Client: The target is a cyclase from Anaerobacillus, possibly a single domain of it: MFSGEFIYKTKLPIKKEVAWTFFNDISNLVRITTFPKITIVSHSGTKKGSVTELDLNFFLFSKKWTLTYIDVEKGEFFTDVSDTVPFPFKSWEHTHSFEEVGEETVMFDKVKFESYVPSFIAKIGLSIMFKGRQQSLKKHLPI

The starting binder is this nanobody: QVQLQESGGGLVQAGGSLRLSCAASGNPISTLSIGWYRQAPGKEREFVAAILTSGILLYADSVKGRFTISRDNAKNTVYLQMNSLKPEDTAVYYCASVDNRYWGQGTQVTVSS

The predicted pose of the binder on its target:
Amino acid sequence: MFSGEFIYKTKLPIKKEVAWTFFNDISNLVRITTFPKITIVSHSGTKKGSVTELDLNFFLFSKKWTLTYIDVEKGEFFTDVSDTVPFPFKSWEHTHSFEEVGEETVMFDKVKFESYVPSFIAKIGLSIMFKGRQQSLKKHLPI
Amino acid sequence: QVQLQESGGGLVQAGGSLRLSCAASGNPISTLSIGWYRQAPGKEREFVAAILTSGILLYADSVKGRFTISRDNAKNTVYLQMNSLKPEDTAVYYCASVDNRYWGQGTQVTVSS
């Protein structure tokens, strides 16, 4: 079992309030994810203690992903945790934070994880995943 | 050059409605993600609502359920329908591209009690 920490930086040519509104809405996560196909099973909001259940369809099989919001500061950051993250992860803690720089926003995705693979390999996978998400964002945000 | 022009502001009683328009020239509105912002005297400008080129709608919490943003590509215009207006909605309303490249001049909305 391996532990690690990963940070991904995304520069958005939009104000922080717009970025927050987009990313704090779970429906937009669904929209920017082309694979696996995501279905929202239940969502009680993004307040501290709220739980969200997702169904991830990988074409030949599906996996339930349950996450809990453990810390939220509106407009600044929110943190979710899960122990049902898809292989190769055993668990993770994901913090989404937003900093305004002039007319732009710098978004940070910080992932603290436990994985069944060495941390170096897990970090390469996370880098690919977030880079792919960033490309998908171009369809929805001016980036 | 893309130019944005707001219209539809005015004086209205609390509980009333107004529709703001943001007319675009220079580019089809369908190629722009357009947002509405507002600024009351002595306060910071705040986000109100946006419609992205993809059709995704964004609303600030303070206006959810009361304001509706929409787009009419044939008229090259984005609308903000403001219902159930409150005195705290009093502000100058600006339309702008969400990438902050293009801004309108603003339209005054005053909500009297």
């Amino acid at each position: 079992m391996f532990s690690g920490e990963f940070i991904y930086k995304t520069k958005l040519p939009i104000k922080k309030e717009v970025a927050w509104t987009f990313f704090n809405d779970i429906s937009n996560l669904v929209r920017i994810t082309t694979f696996p196909k995501i279905t929202i099973v239940s969502h009680s909001g993004t307040k501290k203690g709220s739980v969200t259940e997702l169904d991830l369809n990988f074409f030949l099989f599906s996996k339930k992903w349950t996450l809990t919001y453990i810390d939220v500061e509106k407009g600044e950051f929110f943190t979710d945790v899960s122990d049902t993250v898809p292989f190769p992860f055993k668990s993770w803690e994901h913090t989404h934070s937003f900093e305004e720089v002039g007319e732009e926003t710098v978004m940070f995705d910080k992932v603290k994880f436990e994985s069944y693979v060495p941390s170096f390999i897990a970090k390469i996978g996370l880098s690919i995943m977030f880079k792919g998400r960033q490309q998908s964002l171009k369809k929805h945000l001016p980036i | 050059q893309v130019q944005l022009q707001e219209s539809g502001g005015g004086l209205v009683q609390a509980g009333g409605s107004l529709r703001l328009s943001c007319a675009a020239s220079g580019n089809p509105i369908s190629t722009l993600s357009i947002g509405w912002y507002r600024q009351a005297p002595g306060k910071e400008r705040e986000f109100v609502a946006a419609i992205l080129t993809s059709g995704i709608l964004l609303y600030a919490d303070s206006v959810k359920g009361r304001f509706t943003i929409s787009r009419d590509n044939a008229k090259n215009t984005v609308y903000l329908q403001m219902n159930s207006l409150k005195p705290e909605d009093t502000a100058v309303y600006y339309c702008a591209s969400v990438d902050n490249r293009y801004w309108g001049q603003g339209t005054q909305v005053t909500v009297s009690s």

Where does it sit?

Consultant: On target helices bearing Val18, Thr21, Phe22, Arg31 and His140, and loops bearing Ile14, Leu141 and Pro142. Numbering is sequential along each chain, not an antibody scheme. All structures and binding changes here are computed predictions, not measurements.

Client: Is Y59S, in CDR2, a gain-of-affinity swap?

Consultant: No, predicted affinity is about unchanged. Tyrosine and serine both just graze the target's Thr21, so the ring seems to contribute little. The parent, our best design so far, stays as it is until a round improves on it.

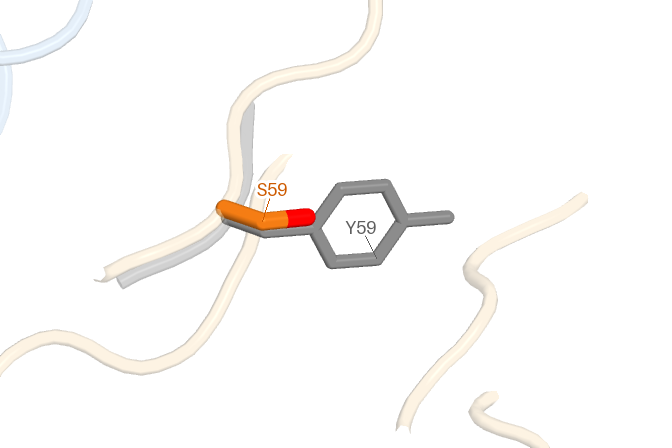
Y59S, with the old side chain gray and the new orange; target residues, blue elsewhere, are too distant to draw. Throughout, dashed lines are the polar contacts of just the one model drawn; the description keeps to bonds found in a majority of the models.

Client: Do I56D in CDR2 and D99Y in CDR3 strengthen the binder's hold?

Consultant: No, predicted binding gets far weaker. The parent's Ile56 rests against the target's Phe22, Arg31 and His140, and its Asp99 against Pro142. The variant cannot be placed reliably. A charge beside Phe22 may be costly, but either swap could be responsible.

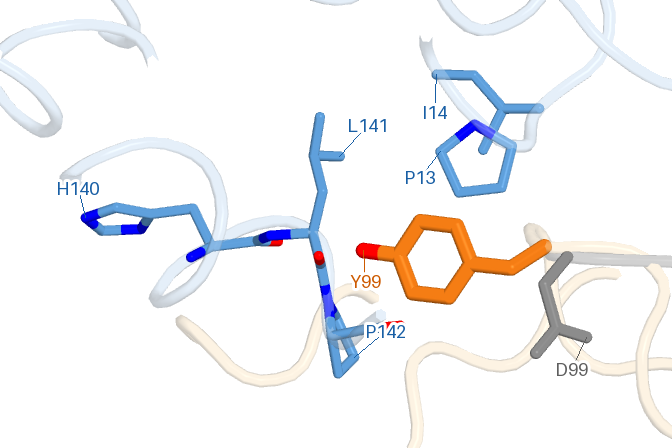
D99Y near the target's Pro13, Ile14, His140, Leu141 and Pro142.

Client: Estimate whether L52F with Y59D, both in CDR2, improves, impairs or maintains binding.

Consultant: It likely impairs predicted binding severely. The binder's Leu52 nestles against the target's hydrophobic Phe22 and Leu141, where a ring might not fit. That is a guess, given the second swap and no dependable new pose.

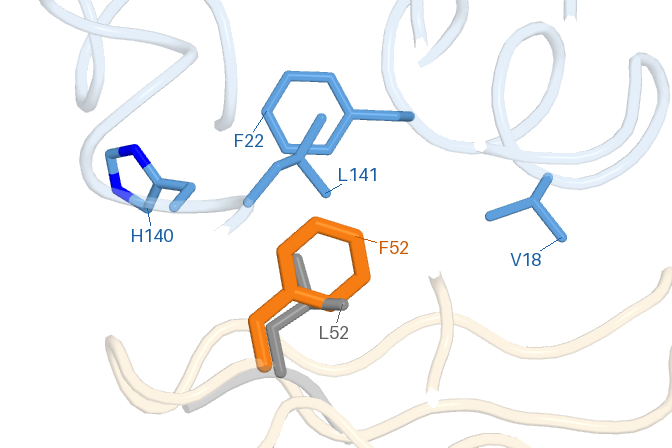
L52F among the target's Val18, Phe22, His140 and Leu141.

Client: Is there an affinity gain from V98I with D99G, in CDR3?

Consultant: No, predicted affinity falls sharply. Both original residues lean on the target's Pro142, and their replacements' contacts are uncertain. Glycine removes a side chain and may loosen the loop.

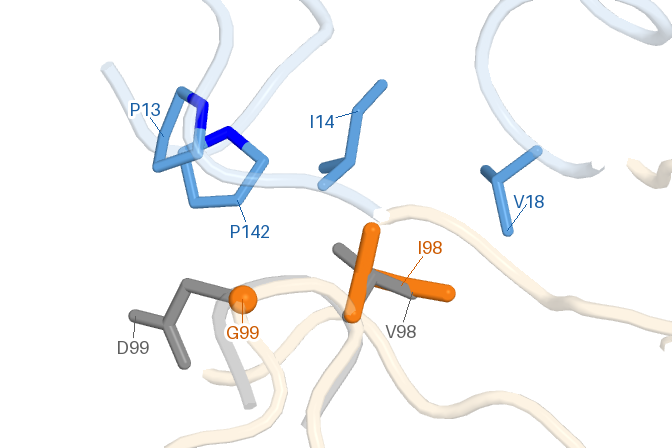
V98I and D99G beside the target's Pro13, Ile14, Val18 and Pro142.

Client: Does I56M alone tighten the grip?

Consultant: No, modelled binding is much weaker, with no convincing pose. Methionine is still hydrophobic but longer and more flexible, which suggests that the spot by the target's Phe22, Arg31 and His140 prefers a compact, branched shape.

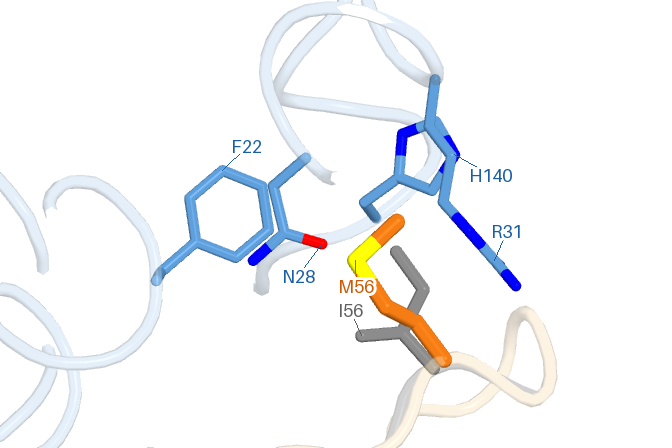
I56M near the target's Phe22, Asn28, Arg31 and His140.

Client: Would V98I with N100F, in CDR3, improve, impair or maintain binding?

Consultant: It is expected to impair it. The binder's Asn100 lies at the fringe of the target's Lys15 and Glu103, charged neighbours that may suit phenylalanine poorly. The variant's placement is unresolved, including whether its Ile98 keeps valine's contact with Pro142.

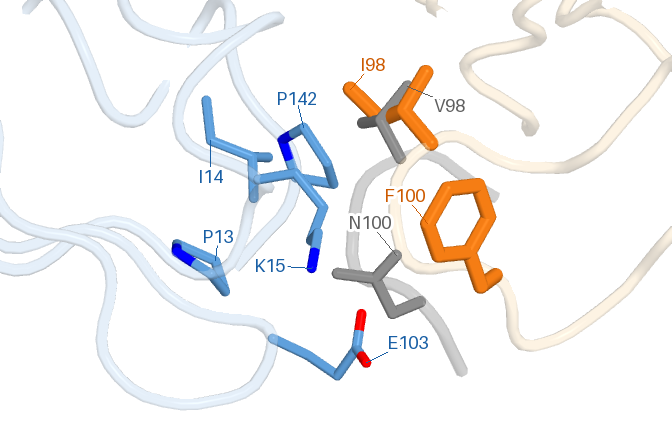
V98I and N100F with the target's Pro13, Ile14, Lys15, Glu103 and Pro142.

Client: Does S54R in CDR2, with V98L, raise affinity?

Consultant: No, predicted affinity holds about level. The binder's Ser54 hydrogen-bonds to the target's His140; arginine instead bonds to the Lys139 backbone and lies against both residues. Binder position 98 trades the target's Pro142 for Val18. Contacts seem exchanged more than gained.

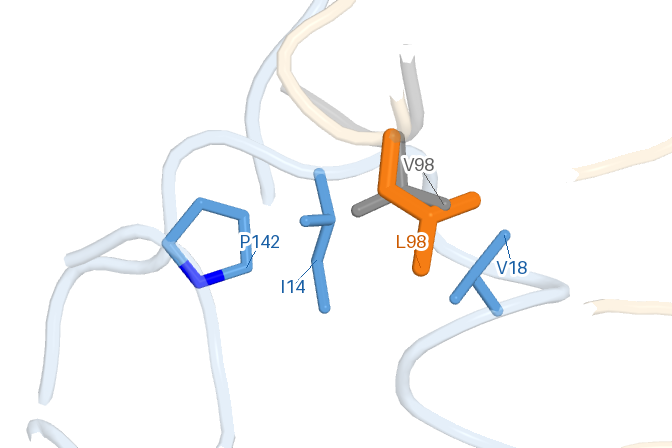
V98L beside the target's Ile14, Val18 and Pro142.

Client: Do Y59D and N100D strengthen the hold?

Consultant: No, computed binding weakens greatly. Both original residues make only glancing contact, and no trustworthy pose emerges. The binder's new Asp100 might repel the target's Glu103, though this round cannot separate the swaps.

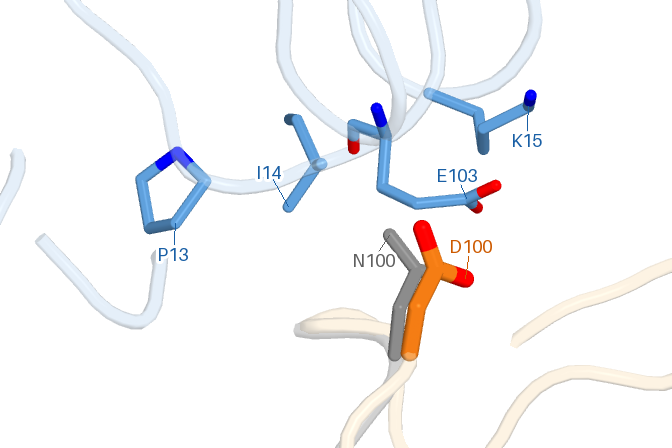
N100D, laid onto the parent's pose, near the target's Pro13, Ile14, Lys15 and Glu103.

Client: What is your estimate for L58G in CDR2, with D99I?

Consultant: Likely a large loss in predicted binding. The binder's Leu58 covers the target's Thr21 and Phe22, which glycine has no side chain to do. Replacing Asp99 beside the target's Pro142 may also matter; the new contacts are unclear.

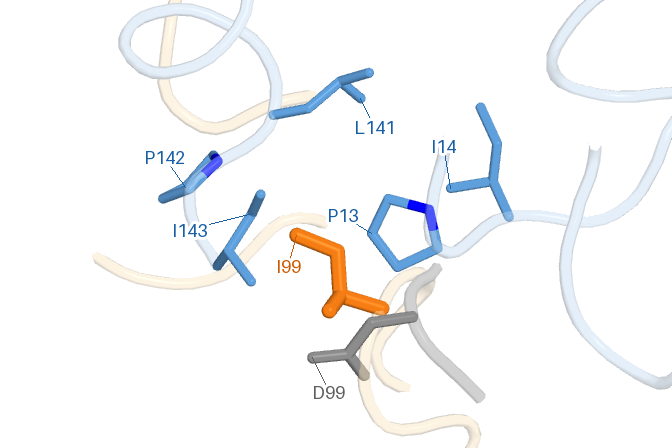
D99I near the target's Pro13, Ile14, Leu141, Pro142 and Ile143.

Client: Is Y59W with D99Y a gain-of-affinity pair?

Consultant: No, predicted affinity drops steeply, and the binder finds no settled position. Both rounds containing D99Y fare badly, hinting that a ring is unwelcome by the target's Pro142, but neither isolates it.

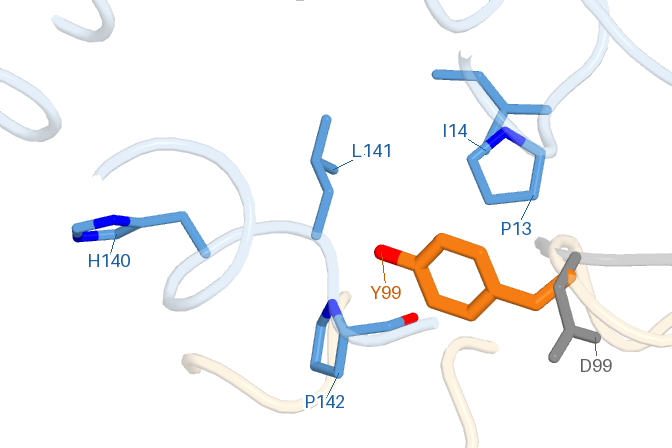
D99Y alongside the target's Pro13, Ile14, His140, Leu141 and Pro142.

Client: Do D99E and N100S strengthen the binder's grip?

Consultant: Yes, predicted binding strengthens, and this becomes the parent. The binder's Glu99 only brushes the target's Pro13, Ile14 and Pro142, where aspartate pressed on Pro142. Its Ser100, like asparagine, skims Lys15 and Glu103. Both positions stay polar, but the contacts don't explain the gain.

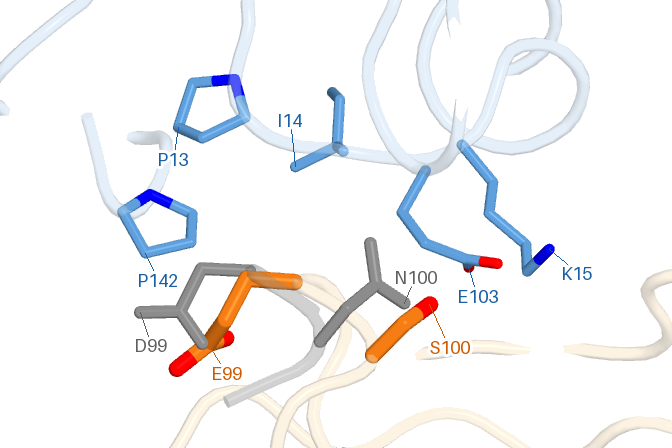
D99E and N100S with the target's Pro13, Ile14, Lys15, Glu103 and Pro142.

Client: Estimate whether T53I, in CDR2, improves, impairs or maintains binding.

Consultant: It likely improves modelled binding, and is carried forward. The binder's Thr53 has no consistent contact, while isoleucine just reaches the target's Lys139. So faint a touch explains little; an effect on loop shape is possible.

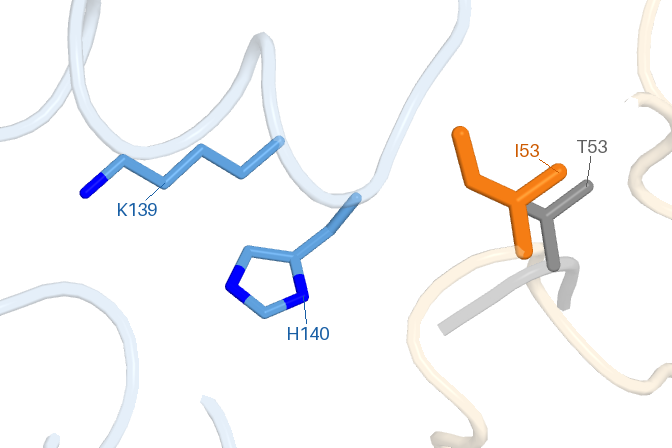
T53I near the target's Lys139 and His140.

Client: Do I56V and V98I bring an affinity gain?

Consultant: Yes, predicted affinity improves, and both join the parent. The binder's Val56 keeps the target's Arg31 but gives up Phe22 and His140. Its Ile98 meets the target's Ile14 and Pro142, as valine does by this stage. Valine preserves branching at 56, and isoleucine may fill the hydrophobic patch better, but neither can be credited alone.

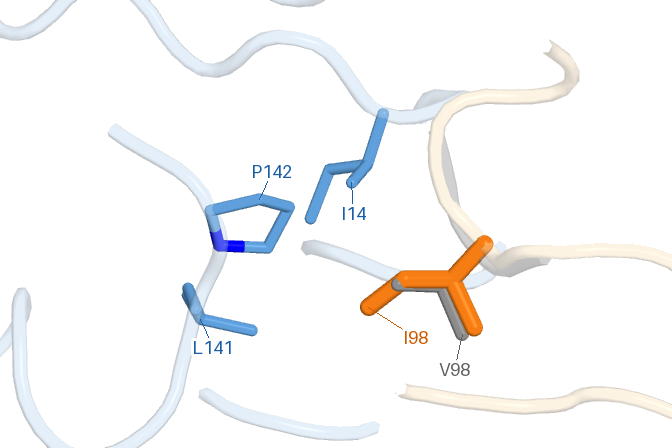
V98I beside the target's Ile14, Leu141 and Pro142.

Client: Does L58A with I98S strengthen the hold?

Consultant: No, binding is predicted to be far weaker, with no reliable pose. The binder's Leu58 sits on the target's Thr21 and Phe22, and its Ile98 on Ile14 and Pro142. Shrinking both probably strips hydrophobic contact from each patch.

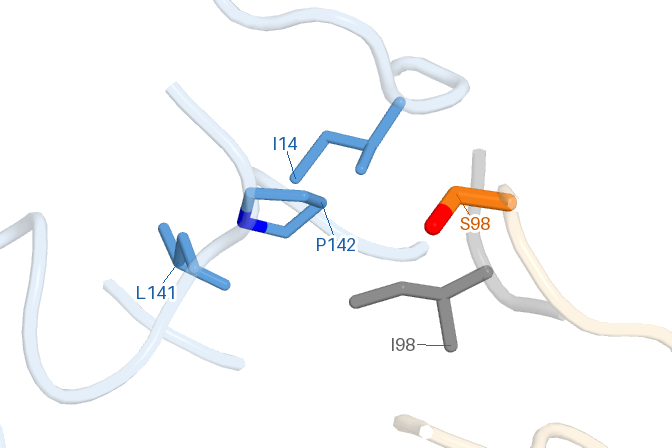
I98S, laid onto the parent's pose, near the target's Ile14, Leu141 and Pro142.

Client: Would L52Y improve, impair or maintain binding?

Consultant: It is expected to impair it badly. The parent's Leu52 fits among the target's Phe22, His140 and Leu141. Tyrosine's placement is uncertain, but this lone swap suggests the space is too tight for a ring, consistent with the L52F round.

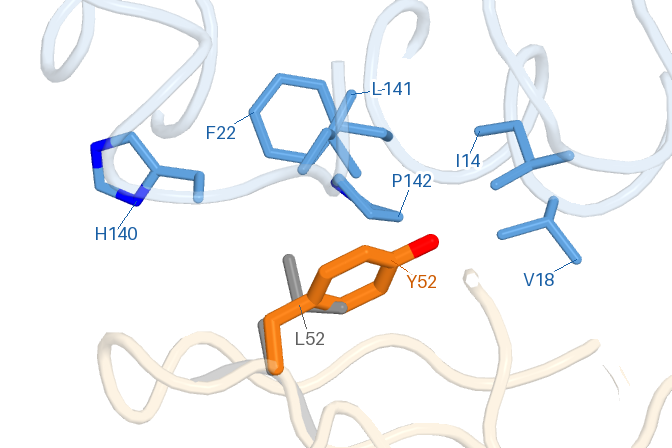
L52Y, laid onto the parent's pose, among target residues including Phe22, His140 and Leu141.

Client: Is S33H in CDR1, with S100Y, a gain in affinity?

Consultant: No, predicted affinity is greatly reduced. The binder's Ser33 grazes the target's His140, whereas histidine lies against Leu141 and Pro142. In this parent, Ser100 hydrogen-bonds to the target's Glu103; tyrosine touches it without that bond. The lost bond or the added bulk could be to blame.

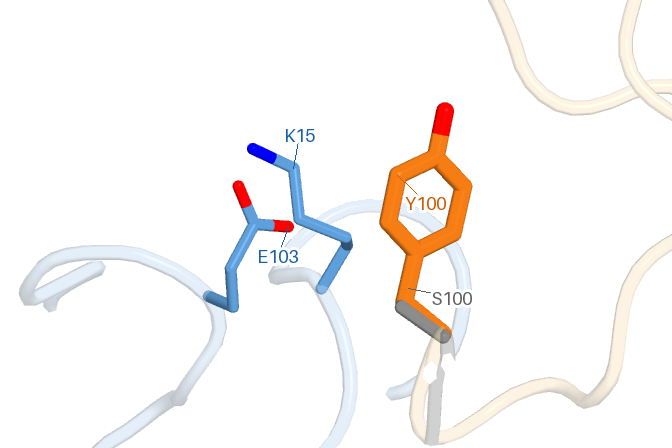
S100Y beside the target's Lys15 and Glu103.

Client: Do L52R and Y59E tighten the hold?

Consultant: No, computed binding gets much weaker, and no pose is credible. Arginine puts a charge where leucine meets the target's Phe22 and Leu141, probably a poor match. Glutamate at binder position 59, near the target's Thr21, may contribute too.

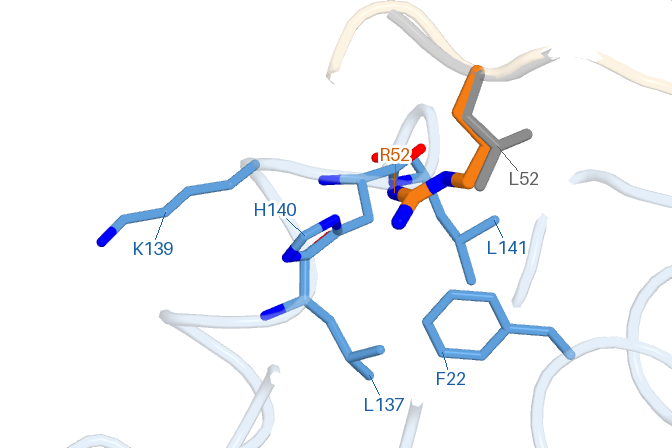
L52R, laid onto the parent's pose, near the target's Phe22, Leu137, Lys139, His140 and Leu141.

Client: Which design comes out best?

Consultant: The one carrying T53I, I56V, V98I, D99E and N100S. Its predicted binding is far better than the start's, with moderate confidence in the interface: QVQLQESGGGLVQAGGSLRLSCAASGNPISTLSIGWYRQAPGKEREFVAAILISGVLLYADSVKGRFTISRDNAKNTVYLQMNSLKPEDTAVYYCASIESRYWGQGTQVTVSS

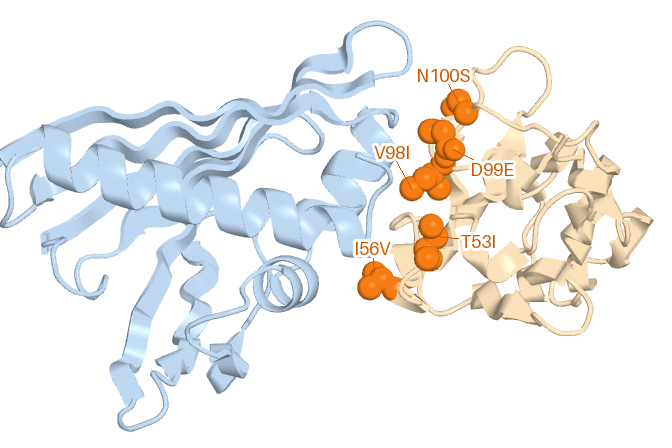
The final complex, with the target pale blue, the binder pale orange and the changed side chains as orange spheres.

Client: What does this target want from a binder?

Consultant: The predictions favor aliphatic side chains on its hydrophobic patches: binder Leu52 and Leu58 around the target's Phe22, and Ile98 against Ile14 and Pro142. They also favor a compact, branched residue at 56 by the target's Arg31, with Ile53 and Glu99 at the binder's rim.

Polar contacts complete the interface: binder Ser54 and Ser100 hydrogen-bond to the target's His140 and Glu103, respectively. In the unvaried framework, Phe47 lies on the target's Glu17, Val18 and Thr21, with a backbone hydrogen bond to Glu17, and Asp61 forms a salt bridge to the target's Lys74.

The clearest things to avoid are tyrosine at binder position 52 and methionine at 56. Paired swaps argue more tentatively against charge at 52 or 56, acids at 59, small residues at 58 or 98, and rings at 99 or 100.